# Shaping a nanobody against a DUF309 protein

Our target was a DUF309 domain-containing protein from Hydrogenimonas: MGEACKTFIQLIKKCEYYEAHEVLEDIWFPRRFEKDEEILIIKGFINASVAFELVKKGRMEAAKKAWNVYLKYSPLLENSTSEHLPIYKEIEKLLEQKYEQLFRS

Our starting binder was this nanobody, numbered sequentially along its chain: QVQLVESGGGLVQAGGSLRLSCTASGRTLSDFRVAWFRQAPGKEREFLATVSGRLGRTYYMDSVKGRFTISRDKGKNTVYLQMDSLKPEDTAVYYCTAYDALGGSPEYWGQGTQVTVSS

The site was mostly helical. The target offered an acidic stretch (E19, E22, E25 and D26), with W28, F29 and P30 at one end and a largely hydrophobic patch around Y18, V50 and L54 at the other. Every structure and binding effect we will discuss was predicted by computation, and none was measured.

## Round 1: L55P/R57Y/L102K

In the binder's CDR2, L55 lay against target E19 and E22, while R57 formed a salt bridge with target D26. In CDR3, L102 rested on the target's Y18 patch. With these changes made, binding was likely to be far poorer, and no reliable pose emerged. Losing a salt bridge, constraining a loop and putting charge on a hydrophobic patch could each have contributed.

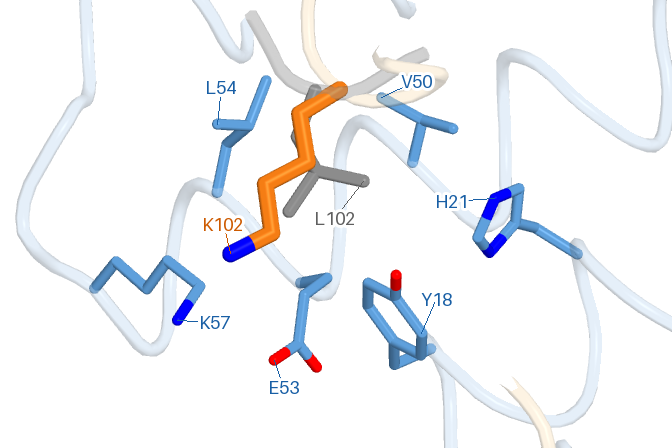
L102K, laid onto the earlier pose near target Y18, V50 and L54, with the old side chain gray, the new one orange and target residues blue. In every panel, a dashed line is a polar contact in that particular model; the text goes by what most predictions agree on, which may be fewer bonds.

## Round 2: A35S/S52T/Y99P

Binder A35 touched target F29, S52 hydrogen-bonded to target E22, and Y99 covered target E25, W28 and F29. The variant's predicted interaction lost much strength against the working design, the best so far. Its placement was uncertain. Removing the broad tyrosine ring was a plausible cause, though it was not tested alone.

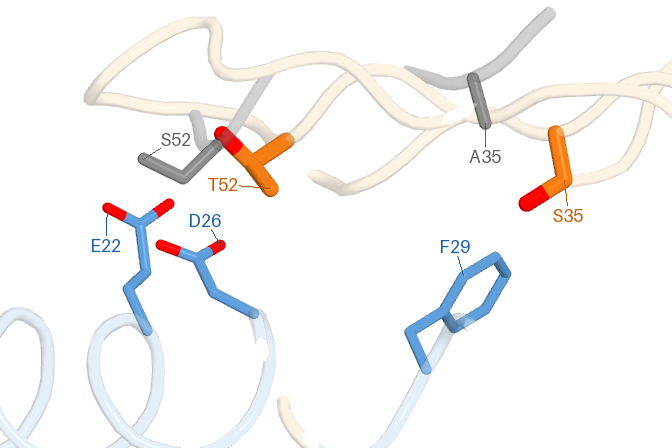
S52T and A35S, with target E22, D26 and F29.

## Round 3: R33K/Y59S

Binder R33, in CDR1, formed salt bridges with target E25 and D26 and leaned on F29; binder Y59 met target P30. It seemed that these changes left predicted affinity far lower. Lysine kept only the D26 bridge, and serine made no lasting contact. Arginine's broad charged tip may have been better at spanning two acids, but the lost ring could also have mattered.

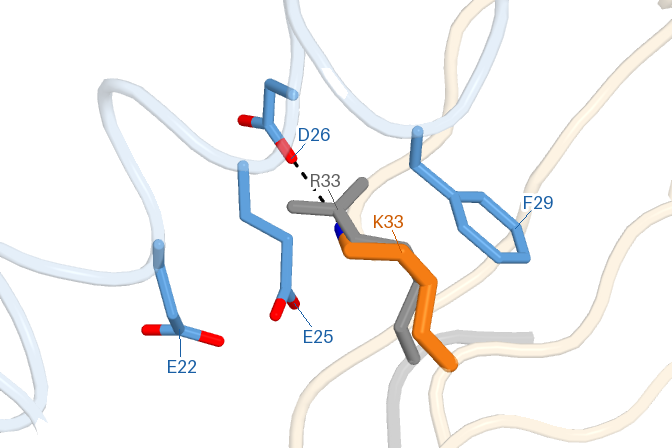
R33K, with target E22, E25, D26 and F29.

## Round 4: R57T

Binder R57 touched target V23 and paired with D26. As for threonine here, the binder ended up binding better in the model, and this became the working design. T57 hydrogen-bonded to D26, and binder R54 no longer sat close to the like-charged target K57. A short polar side chain perhaps satisfied D26 with less flexibility to give up.

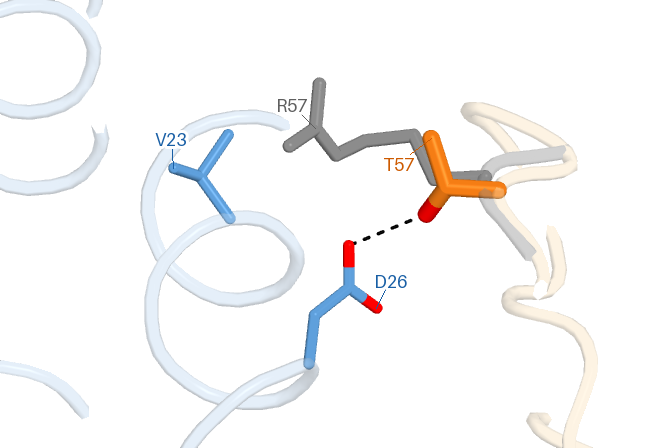
R57T, with target V23 and D26.

## Round 5: L55K/T97W

Binder L55 touched target E19 and bonded to E22 through its backbone, while T97 only grazed target F29. Once both were changed, expected binding was far poorer. W97 reached F29 and K55 kept the backbone bond, but binder R33, S52 and R54 each lost packing against the acidic stretch. The bulky tryptophan may have shifted the fit, although lysine could have shared the blame.

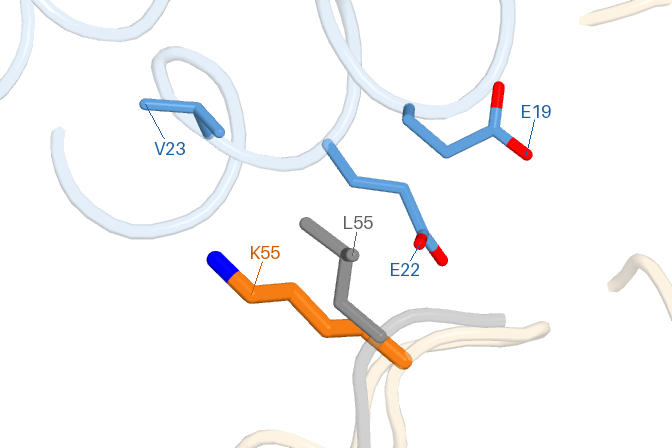
L55K, with target E19, E22 and V23.

## Round 6: L55R

Here the same binder leucine, beside target E19 and E22, changed alone. The modelled interaction kept about the strength of the working design, which we retained. R55 lay along target E19, E22 and V23 without forming a salt bridge. The wider contact was perhaps offset by binder T57 losing its hydrogen bond and R54 approaching target K57 again.

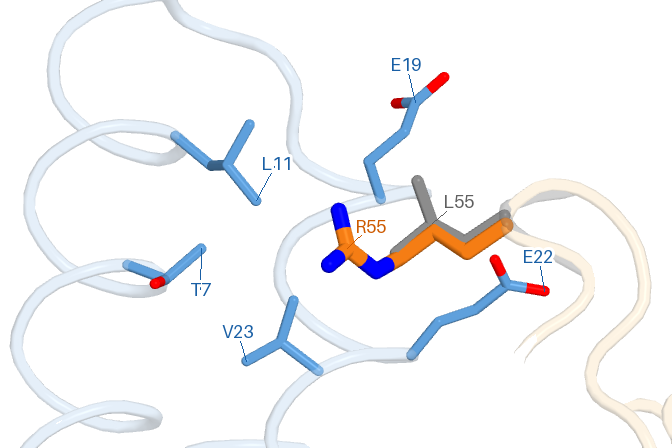
L55R, with target E19, E22 and V23.

## Round 7: Y59M/L102Y

Binder Y59 rested on target P30, and L102 on the Y18 patch, with a backbone bond to target R59. This pair appeared to leave predicted affinity where it was, so we did not keep it. M59 only brushed the target. Y102 stayed on the patch and added target H21, but lost target K57 and the backbone bond. The patch apparently had room for a ring, with gains and losses perhaps cancelling.

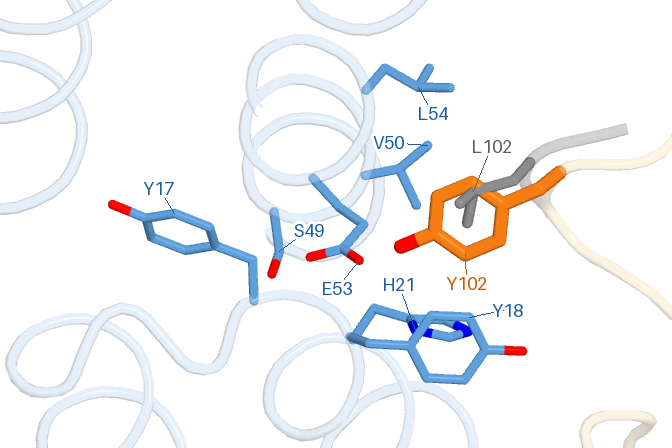
L102Y, with target Y18, H21, V50, E53 and L54.

## Round 8: F32Y/R33F/G53S

Binder F32 had no stable contact, R33 bridged target E25 and D26, and the G53 backbone bonded to target E22. With all three replaced, the binder was predicted to bind far worse, and found no dependable pose. Phenylalanine could not pair with either acid, a likely cost that we could not separate from the other changes.

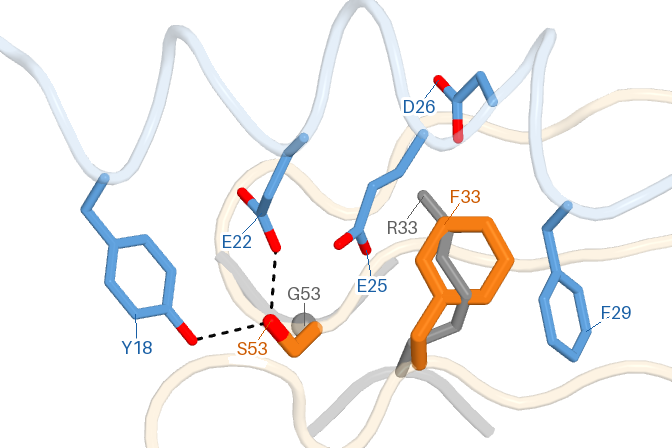
R33F and G53S, with target Y18, E22, E25, D26 and F29.

## Round 9: D31F/R33D/T57R

Binder D31 touched target Y18 and bonded to it through the backbone, R33 held its two acids, and T57 bonded to target D26. Given these changes, binding was likely to be far poorer. No pose could be trusted. Aspartate at 33 would have faced two like charges, the most obvious suspect, and the set also undid the earlier gain at 57.

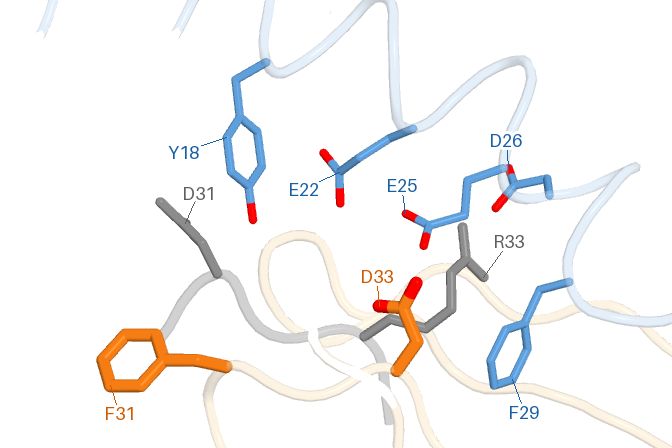
R33D and D31F, with target Y18, E22, E25, D26 and F29.

## Round 10: D31E/E107R

Binder D31 sat against target Y18, and E107, in CDR3, formed a salt bridge with target R32. The computed interaction lost strength against the working design. E31 preserved the Y18 contacts, but R107 put positive charge beside target R32, and binder Y99 came away from target W28 and F29. Repulsion may have loosened that end of the interface.

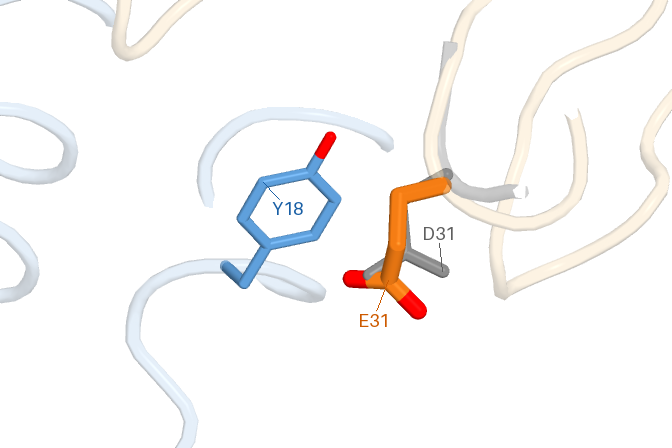
D31E, with target Y18.

## Round 11: G53A/L55R

Binder G53 and L55 both bonded to target E22 through their backbones, and L55 also touched E19. It seemed that this pair left predicted affinity higher, and we carried both changes forward. The backbone bonds survived, A53 reached target Y18, and R55 lay on target E22 and V23. Since L55R alone had been neutral, the added methyl group probably made the difference, possibly with help from the arginine.

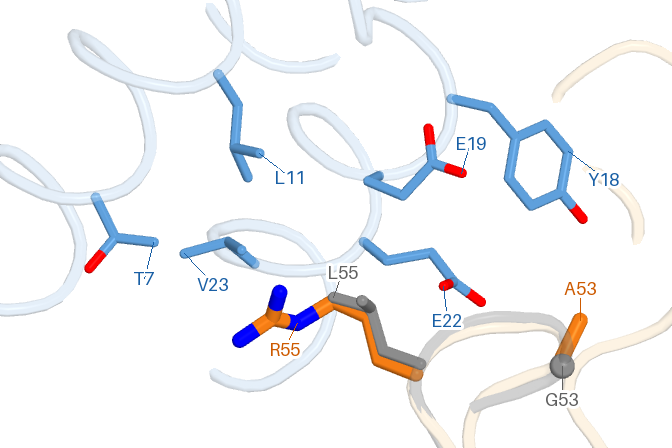
L55R and G53A, with target Y18, E19, E22 and V23.

## Round 12: R33P/T57L/L102P

Binder R33 and T57 both engaged target D26, with R33 also holding E25, while L102 covered the Y18 patch. After these changes, the binder ended up far worse in predicted binding, without a credible pose. Both polar partners of D26 were gone, and two prolines may have distorted the loops, so no single cause could be assigned.

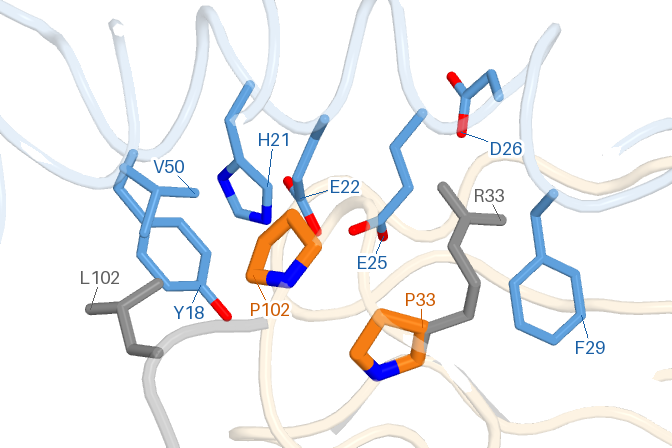
L102P and R33P, laid onto the earlier pose near target Y18, E25, D26, F29 and V50.

## Round 13: D31E

Binder D31 now met target Y18 only through its backbone. With glutamate there, binding was likely to be comparable, and we kept aspartate. The bond persisted, as expected for one that did not use the side chain. That pointed toward E107R as the trouble in round 10, although the working design had since changed.

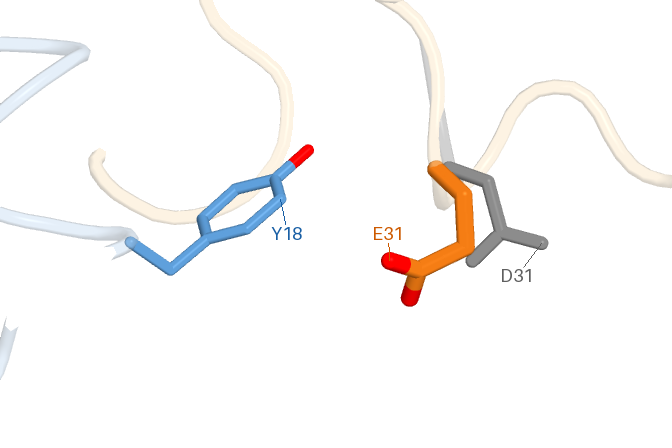
D31E, with target Y18.

## Round 14: A35S/R54H/R55P

Binder A35 touched target F29. R54 lay on target Y18 and paired with E19, and both R54 and R55 made backbone bonds to target E22. The variant's modelled interaction was far weaker than the working design's. S35 still met F29, but H54 hardly reached the target and P55 lost steady contact. Proline lacks a backbone NH to donate and histidine is mostly uncharged, so together they plausibly released CDR2 from the acids.

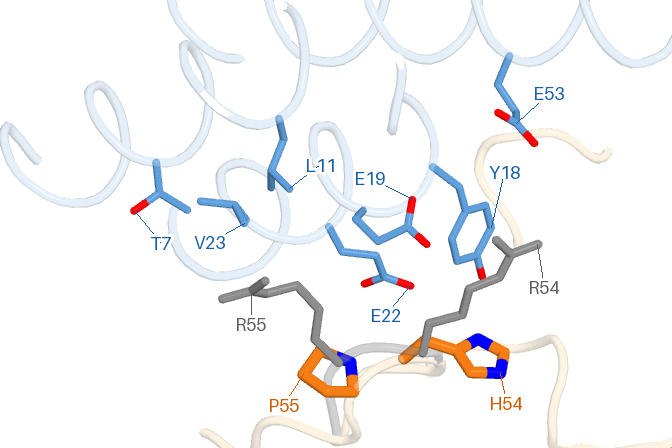
R54H and R55P, with target Y18, E19, E22 and V23.

## Round 15: R55F

Binder R55 lay on target E22 and V23. Phenylalanine appeared to leave predicted affinity where it was, so arginine stayed. F55 packed against target E19 and E22 and kept the backbone bond; binder S52 regained E22 while A53 lost target Y18. With leucine, arginine and phenylalanine all tolerated, the backbone seemed to matter more here than charge.

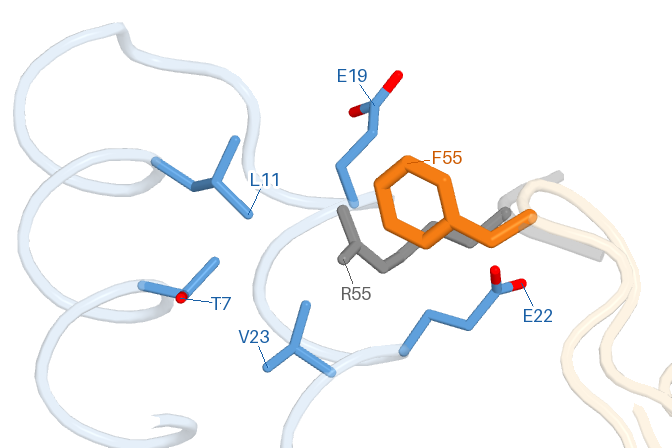
R55F, with target E19, E22 and V23.

## Round 16: T50L

Binder T50, in CDR2, touched target F29. As for leucine here, the binder ended up binding worse in the prediction. L50 reached both F29 and P30 on the target, while binder T57 lost its packing on D26. Crowding was possible, but the contacts did not clearly explain the loss.

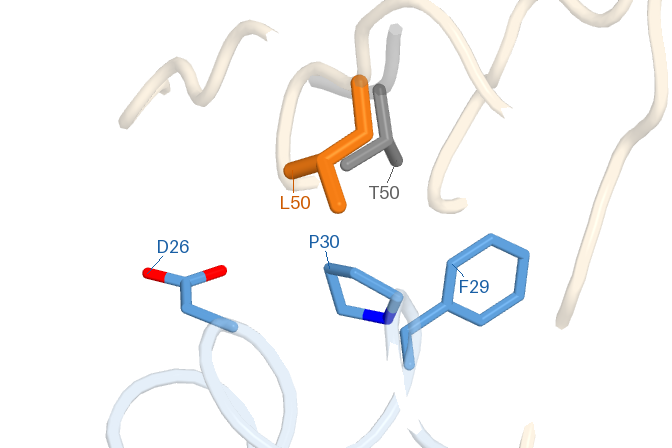
T50L, with target D26, F29 and P30.

## Round 17: T28P/S105G/P106A

Binder T28 in CDR1, and S105 and P106 in CDR3, had no lasting contact with the target. With these changes made, binding was likely to be better, and we kept all three. The new residues also stayed clear of the target, but binder A101 now touched target H21. Altered loop shape or flexibility may have helped, though no one change could be credited.

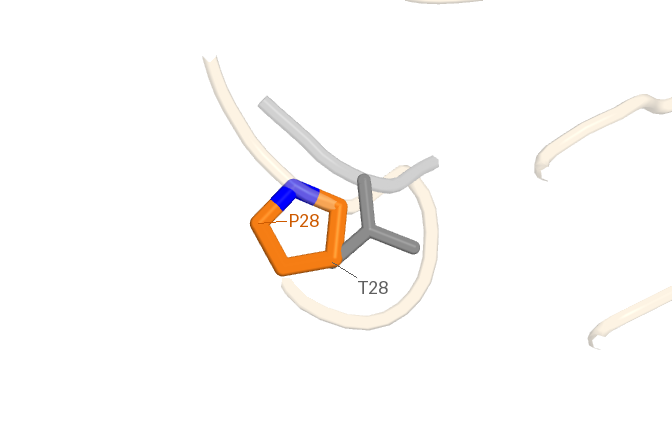
T28P, with no target residue near enough to be drawn.

## What the predictions favored

The best design carried T28P/G53A/L55R/R57T/S105G/P106A and was predicted to bind far better than the start, with a confidently modelled interface: QVQLVESGGGLVQAGGSLRLSCTASGRPLSDFRVAWFRQAPGKEREFLATVSARRGTTYYMDSVKGRFTISRDKGKNTVYLQMDSLKPEDTAVYYCTAYDALGGGAEYWGQGTQVTVSS

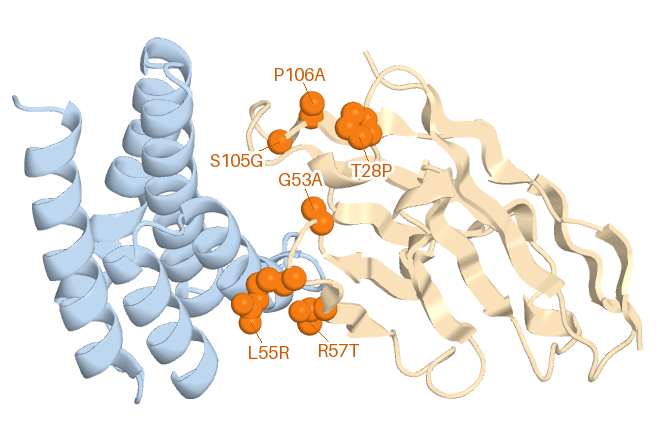
The final complex, with the target pale blue, the binder pale orange and side chains that differ from the start as orange spheres.

Along the target's acidic stretch, the predictions favored binder R33 spanning E25 and D26, R54 pairing with E19, and a short hydrogen-bonding threonine at 57. Target E22 was held by the binder's backbone at 53 to 55, with alanine preferred at 53 and several large side chains accepted at 55.

At one end, binder L102 covered target Y18, V50 and L54, where tyrosine also seemed acceptable. At the other, binder A35, F47, T50, Y59 and Y99 surrounded target F29 and P30, and acidic E107 complemented target R32.

The predictions argued against replacing R33, adding bulk at 50 or possibly 97, putting positive charge at 107, and placing proline at contact positions. Most of those warnings came from combined changes, so they were less certain individually. Extra contacts did not guarantee a predicted gain, and loop residues away from the target were also worth varying.